# An antibody Fv against ribosomal protein S17

The surface covered by this antibody Fv comprised the N-terminal tail, a basic loop and several neighbouring strands and turns of 30S ribosomal protein S17 from Berkelbacteria bacterium.

Target sequence: MTHKTKTGTVQRIDGPTARVRVDEERRHPLYEKQYPVSKSFVVHVPGAPEVSVGDTVLITETRPVSKRKRWALTQVLTRATLLEEIEEQ

Starting Fv: VH: QVQLLQGGAGLLKPSETLSLTCAVYGGSFIGFYWSWIRQPPGKGLEWIGEIYFFGETYYNPSLESRISISVDTSKNQVFLRVRFVTAADTAVYFCSGINYSPRAGDLFDIWGQGTMVTVSS VL: DIVMTQSPLSLPVTPGEPASISCRSSQSLLDDDGDSYLVWYLQKPGQAPHLLIYLASNRASGVPGRFSGSGSGTDFTLKISRVEVEDVGVYYCMQGFDYSDTFGQGTKLEIK

The two are predicted to dock like this:
Amino acid sequence: MTHKTKTGTVQRIDGPTARVRVDEERRHPLYEKQYPVSKSFVVHVPGAPEVSVGDTVLITETRPVSKRKRWALTQVLTRATLLEEIEEQ
Amino acid sequence: QVQLLQGGAGLLKPSETLSLTCAVYGGSFIGFYWSWIRQPPGKGLEWIGEIYFFGETYYNPSLESRISISVDTSKNQVFLRVRFVTAADTAVYFCSGINYSPRAGDLFDIWGQGTMVTVSS
Amino acid sequence: DIVMTQSPLSLPVTPGEPASISCRSSQSLLDDDGDSYLVWYLQKPGQAPHLLIYLASNRASGVPGRFSGSGSGTDFTLKISRVEVEDVGVYYCMQGFDYSDTFGQGTKLEIK
Repeated sequence: MTHKTKTGTVQRIDGPTARVRVDEERRHPLYEKQYPVSKSFVVHVPGAPEVSVGDTVLITETRPVSKRKRWALTQVLTRATLLEEIEEQ
Repeated sequence: QVQLLQGGAGLLKPSETLSLTCAVYGGSFIGFYWSWIRQPPGKGLEWIGEIYFFGETYYNPSLESRISISVDTSKNQVFLRVRFVTAADTAVYFCSGINYSPRAGDLFDIWGQGTMVTVSS
Repeated sequence: DIVMTQSPLSLPVTPGEPASISCRSSQSLLDDDGDSYLVWYLQKPGQAPHLLIYLASNRASGVPGRFSGSGSGTDFTLKISRVEVEDVGVYYCMQGFDYSDTFGQGTKLEIK
């Protein structure tokens, strides 16, 4: 079991792919202080589960086919509709 | 609890096709991917290959021409075929499934009990 | 293929003593994010292997705290701070960096 996972928010869906934003923390090299960093990943969307913009998803690394790592959307953790309901009151 | 139960033929003649199954039992488990690993008697582990829930496969290059892995996600079953077996394919064959635990916030794996496969010489 | 080399191959230990197993890869397992794709498994007698450590240093769920992994790149170590009788079995390192996974030869830990 060597495949990394990340949790992020679906920003855009383009057919069989999606853009997923992952928020992480980095340690500043000079001050050793943590600060937030966002990174966008291009992920394969396998057709199930169904995915919408704003969903919180789990993405899983797949085996490299070339120099680049590949990512696949493996699970929807939270639906955007549910998040909107919580935020509205 | 949730287990992987392995099935299939344990004794084969040379040139036959090895067919093994791996199925989820005792609960719900949906693997992101599944692996097959084998272990010749008294020897170490050898990775055979893996399959993702969306059907994409990756095989050990030394075995690729003779193997196929398939999955039936509706039944949570994974299959291994090895064609043209020889005595060198005698081993215990394991399946493993990998998923994510929201409670633990981490990946976890489950393994089948192993199936001893003997190819007569 | 990336070759994984373990040492020692046999490790007799008295219960309560520490144990240390080395694993060396023929190529770096380090990615651009600073993660090393190194896994440790334990195979207890008569059982399937089970995961101990992933990404060189992360303990899998349910693994006792006496197990720790360290190292980066090509040199890795599994440590058991105090060996218990239930820890007997064969320990394998495995790389998952490239297209195929490869295992070390295994280290048999047994009680003196």

Antibody residues carry the prefix H: (heavy chain) or L: (light chain), and target residues have none. Numbering is sequential along each chain and follows no antibody scheme. A script chose each round's mutations, which were made on the best design so far and judged against it. However believable, the structures and binding effects were all predictions, not measurements.

## Around the N-terminal tail

Round 1, H:Y33N + H:N99I, was predicted to be damaging. H:Tyr33 had rested against His3, whereas H:Asn99 had no stable contact. Losing the ring may have mattered, but the variant could not be placed reliably on the target.

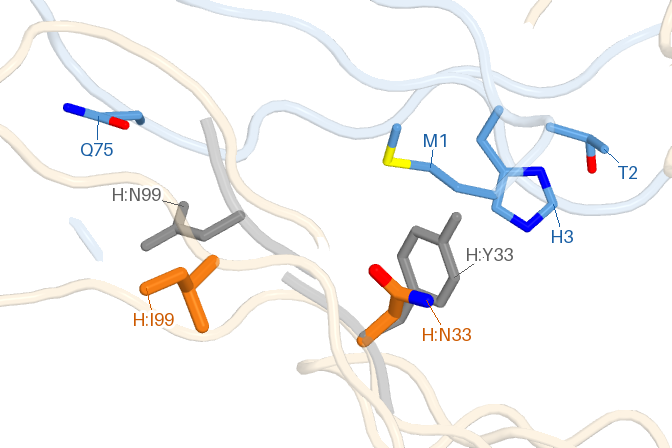
H:Y33N + H:N99I overlaid on the earlier pose, with old side chains gray, new ones orange and target Met1, Thr2, His3 and Gln75 blue. In every panel, a dashed line is a polar contact in that particular model; only those that persist from model to model count as bonds in the text.

In round 2, L:V39N + L:Y54F was predicted to be tolerated, with no clear gain, and was not kept. L:Asn39 preserved valine's contact with Thr2 and added a hydrogen bond. Framework residues L:Phe54 and L:Leu51 lost touch with Met1, perhaps offsetting that bond.

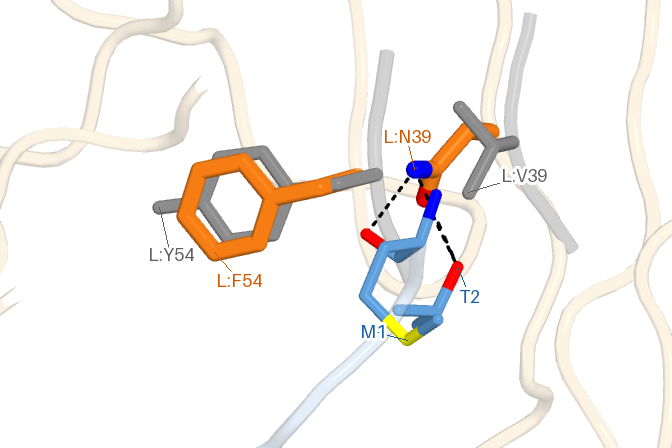
L:V39N + L:Y54F beside target Met1 and Thr2.

H:Y100H + L:D33I, in round 3, was predicted to be severely damaging. H:Tyr100 had covered Leu58, and L:Asp33 had formed a salt bridge with Lys4, which isoleucine cannot do. No dependable pose emerged to show which change mattered more.

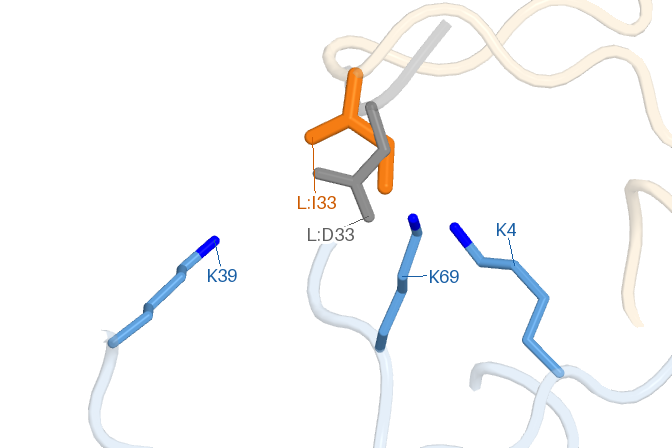
L:D33I overlaid on the earlier pose, near target Lys4, Lys39 and Lys69.

Round 4 introduced H:I98M + L:S100Q, also predicted to be severely damaging. H:Ile98 had lain against Met1, while L:Ser100 only grazed Arg63. Longer side chains may have crowded the interface, although their placement remained uncertain.

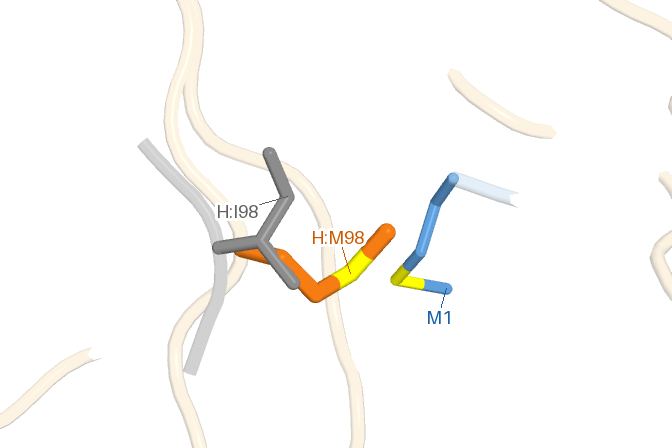
H:I98M overlaid on the earlier pose, beside target Met1.

The round 5 pair, H:S35N + H:F108Y, was predicted to be advantageous. H:Asn35 reached Met1, where serine had made no lasting contact, while H:Tyr108 gave up phenylalanine's faint touch on it. H:Ile37 also met Met1 as H:Ile98 left it, and H:Tyr33 gained a hydrogen bond to the His3 backbone. The tail plausibly sat better, though neither mutation could be credited alone. Both were carried forward.

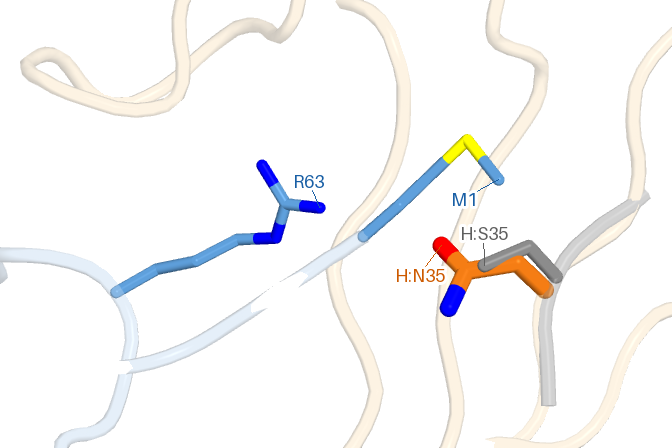
H:S35N with target Met1 and Arg63.

## The basic loop and the heavy-chain rim

For round 6, H:G31K + L:S100M was predicted to be damaging. H:Lys31 lost glycine's marginal contact with Thr74, and L:Met100 merely brushed Arg63, as serine had. Elsewhere, H:Trp47 left Met1 and H:Tyr52 lost its hydrogen bond to the Glu61 backbone, losses that new packing by H:Tyr100 apparently did not repay.

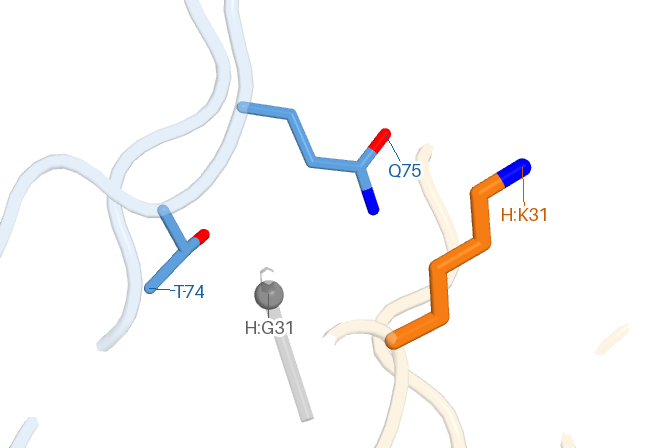
H:G31K near target Thr74 and Gln75.

Round 7 combined H:G31K + L:Y37R and was likewise predicted to be damaging. H:Lys31 again found no partner. L:Tyr37 had hydrogen-bonded to both Glu61 and Lys69; arginine formed a salt bridge with Glu61 but brought positive charge close to Lys4 and Lys69. A neutral hydroxyl probably suited this mixture of charges better.

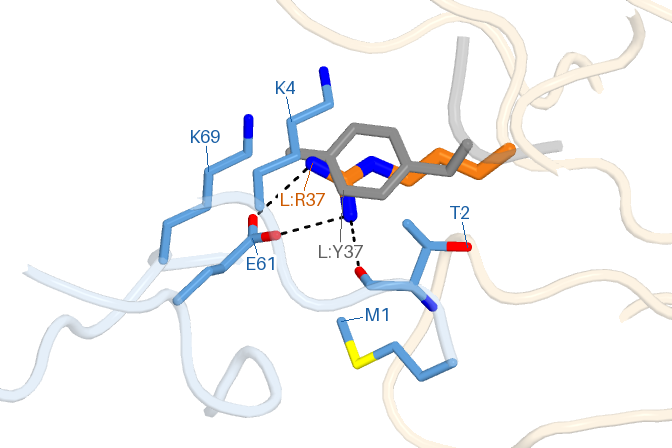
L:Y37R among target Thr2, Lys4, Glu61 and Lys69.

Predictions for round 8 marked H:Y58D + L:V39A as damaging. H:Asp58 traded tyrosine's packing against Arg63 for a salt bridge, while the smaller L:Ala39 scarcely reached Thr2. L:Tyr41 also lost its hydrogen bond to Thr2. The new charge pair seemingly could not make up for these losses.

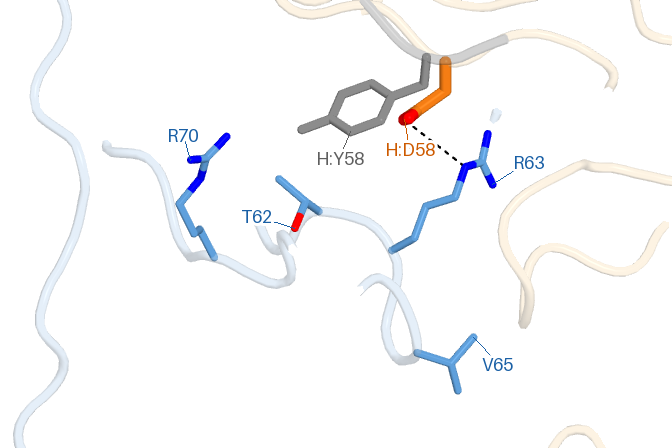
H:Y58D with target Thr62, Arg63, Val65 and Arg70.

H:I30P + H:Y52S was predicted to be damaging in round 9. H:Ile30 had touched Pro49, and H:Tyr52 had lain on Thr62 while hydrogen-bonding to His3 and the Glu61 backbone. Neither replacement held a contact. Serine retained a hydroxyl but was presumably too short to link the tail and loop.

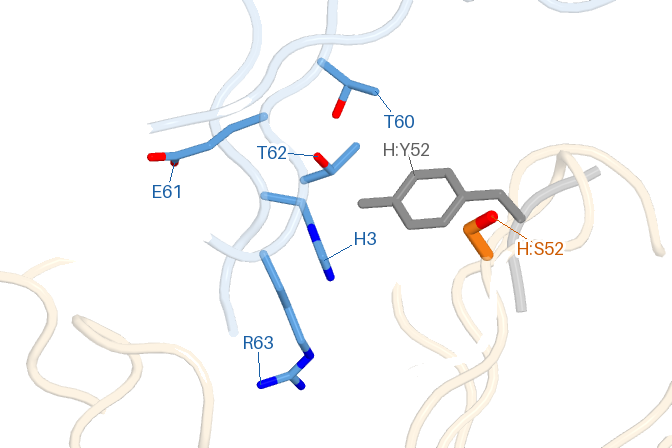
H:Y52S near target His3, Glu61 and Thr62.

Round 10 brought H:G31D + H:Y58R, predicted to be severely damaging. H:Gly31 had skimmed Thr74, and H:Tyr58 had leaned on Arg63. Repulsion between arginines was conceivable, but there was no trustworthy pose to support that reading.

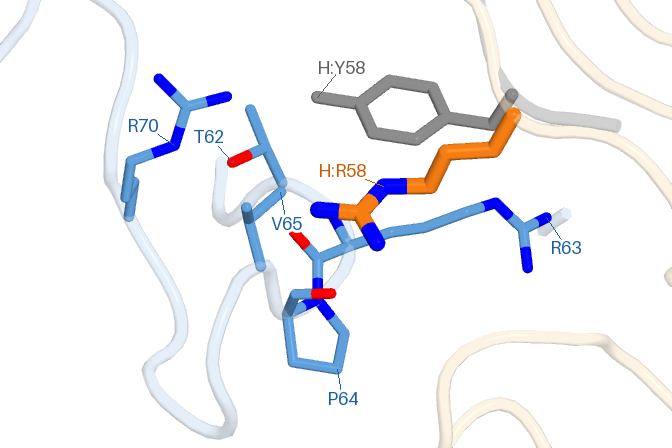
H:Y58R overlaid on the earlier pose, near target Arg63, Val65 and Arg70.

## From the tail to the outer strand

In round 11, H:Y33M + L:D101L was predicted to be damaging. H:Met33 still touched His3 and Thr60 but lost tyrosine's contacts with Met1 and Thr2 and its hydrogen bond to the His3 backbone. L:Leu101 lay against Met1 and Arg63, without aspartate's hydrogen bond to the former's backbone or salt bridge to the latter. Nonpolar contact alone appeared insufficient here.

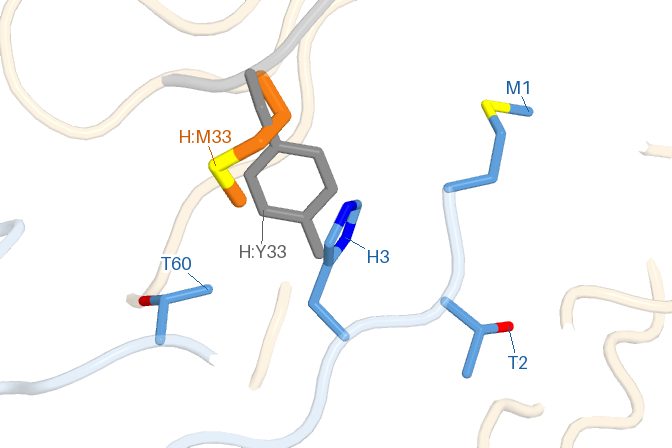
H:Y33M with target Met1, Thr2, His3 and Thr60.

The mutations of round 12, H:I30P + H:N99L, were predicted to be damaging. Proline again lost the Pro49 contact, and leucine could not keep the hydrogen bond that H:Asn99 now made to Gln75. The backbone of H:Tyr100 also released Gln75, suggesting a looser hold on that strand.

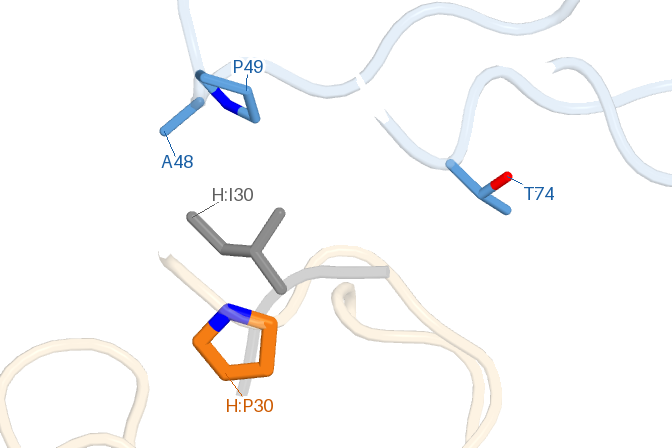
H:I30P near target Ala48, Pro49 and Thr74.

## The loops around Ala48 and Arg63

Round 13 tested H:F53Y + L:F97W, which was predicted to be advantageous. H:Tyr53 stayed on Thr74, exchanged Pro46 for Ala48 and hydrogen-bonded to the Ala48 backbone. The larger L:Trp97 settled against Lys69, which phenylalanine had hardly reached. Either the hydroxyl or the broader ring could have helped, and both entered the best design so far.

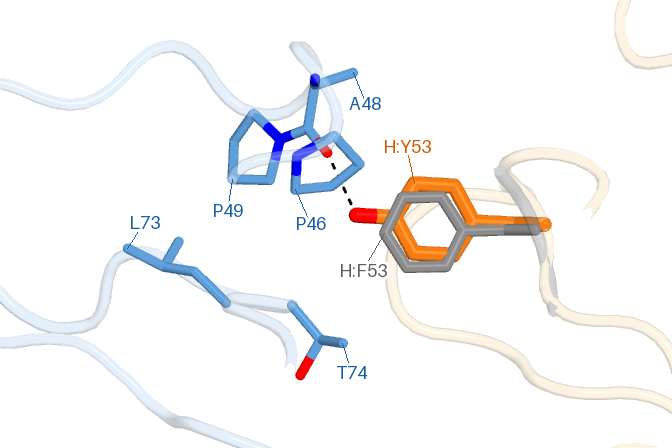
H:F53Y with target Pro46, Ala48 and Thr74.

H:Y53S + H:Y58D, in round 14, was predicted to be severely damaging. H:Ser53 lost Ala48 and Thr74, while H:Asp58 again replaced packing on Arg63 with a salt bridge. The Fv shifted, and H:Tyr33 lost its Thr2 contact and His3 backbone bond. The two rings may have helped set the antibody's orientation.

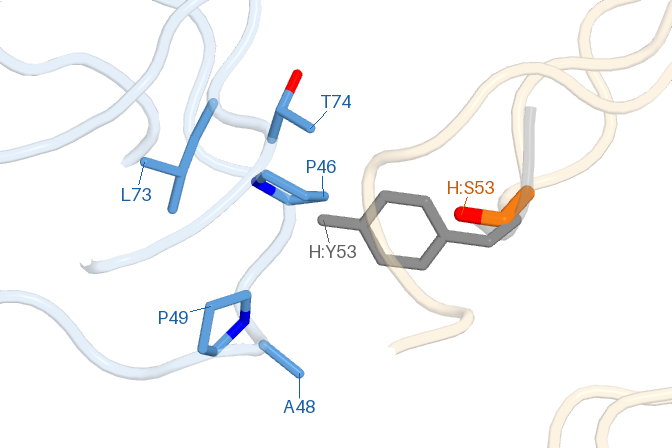
H:Y53S near target Pro46, Ala48 and Thr74.

Round 15 paired H:Y53S + L:D101W, again predicted to be severely damaging. Serine once more lost tyrosine's contacts. L:Trp101 spread over Met1, His3 and Arg63 but, like leucine earlier, lacked aspartate's polar bonds. Its extra bulk apparently could not compensate for the combined losses.

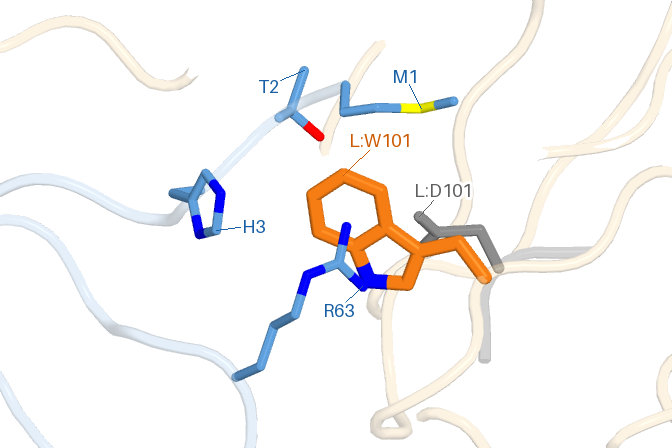
L:D101W among target Met1, Thr2, His3 and Arg63.

In round 16, H:N35S + L:Y99D was predicted to be severely damaging. Restoring serine removed a Met1 contact. L:Tyr99 had packed against Arg63 and bonded to it through its own backbone, whereas aspartate only grazed Arg63 and Pro64. The pose moved and further tail contacts vanished, but the reversion's share could not be separated.

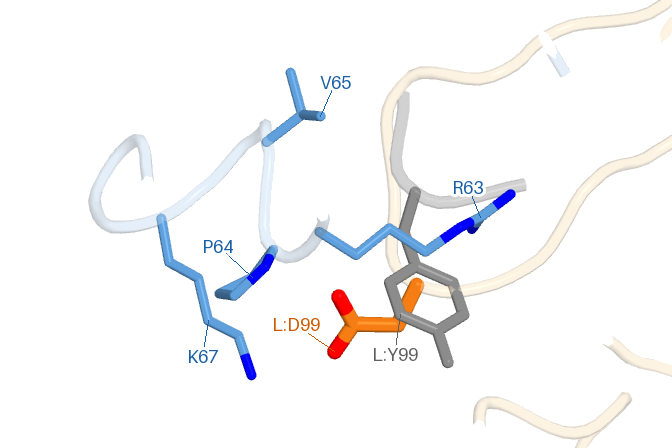
L:Y99D beside target Arg63, Pro64, Val65 and Lys67.

## The interface as a whole

The best design overall came from round 13 and carried H:S35N + H:F53Y + H:F108Y + L:F97W. Together, these mutations were predicted to be highly advantageous over the start, with moderate confidence in the modelled interface.

Final Fv: VH: QVQLLQGGAGLLKPSETLSLTCAVYGGSFIGFYWNWIRQPPGKGLEWIGEIYYFGETYYNPSLESRISISVDTSKNQVFLRVRFVTAADTAVYFCSGINYSPRAGDLYDIWGQGTMVTVSS VL: DIVMTQSPLSLPVTPGEPASISCRSSQSLLDDDGDSYLVWYLQKPGQAPHLLIYLASNRASGVPGRFSGSGSGTDFTLKISRVEVEDVGVYYCMQGWDYSDTFGQGTKLEIK

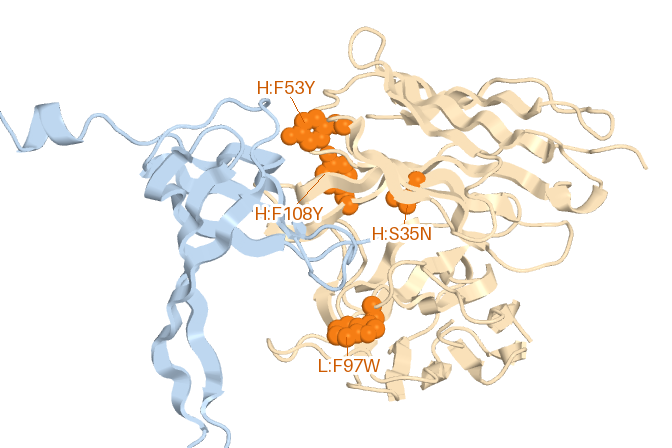
The final complex, with the target pale blue, the Fv pale orange and side chains changed from the start as orange spheres.

The predictions favored a binder that enclosed the target's tail between its chains. Met1 lay among H:Asn35 and hydrophobic residues including H:Ile37, H:Trp47 and L:Phe103, while H:Tyr33 and L:Asp101 hydrogen-bonded to the tail's backbone. Acidic side chains met the basic ones, with L:Asp31, L:Asp33 and L:Asp35 at Lys4, and H:Glu50 and L:Asp101 at Arg63.

Around this core, the models favored aromatic and hydrogen-bonding groups: H:Tyr52 and L:Tyr37 at Glu61, H:Tyr53 at Ala48, H:Tyr58 and L:Tyr99 at Arg63, L:Trp97 at Lys69, H:Tyr100 at Leu58 and H:Asn99 at Gln75. They disfavored shrinking these rings, even to gain a salt bridge, exchanging polar anchors for hydrophobic bulk, and placing positive charge beside the target's lysines and arginines. Because mutations always came in pairs, each single-position preference remained an inference.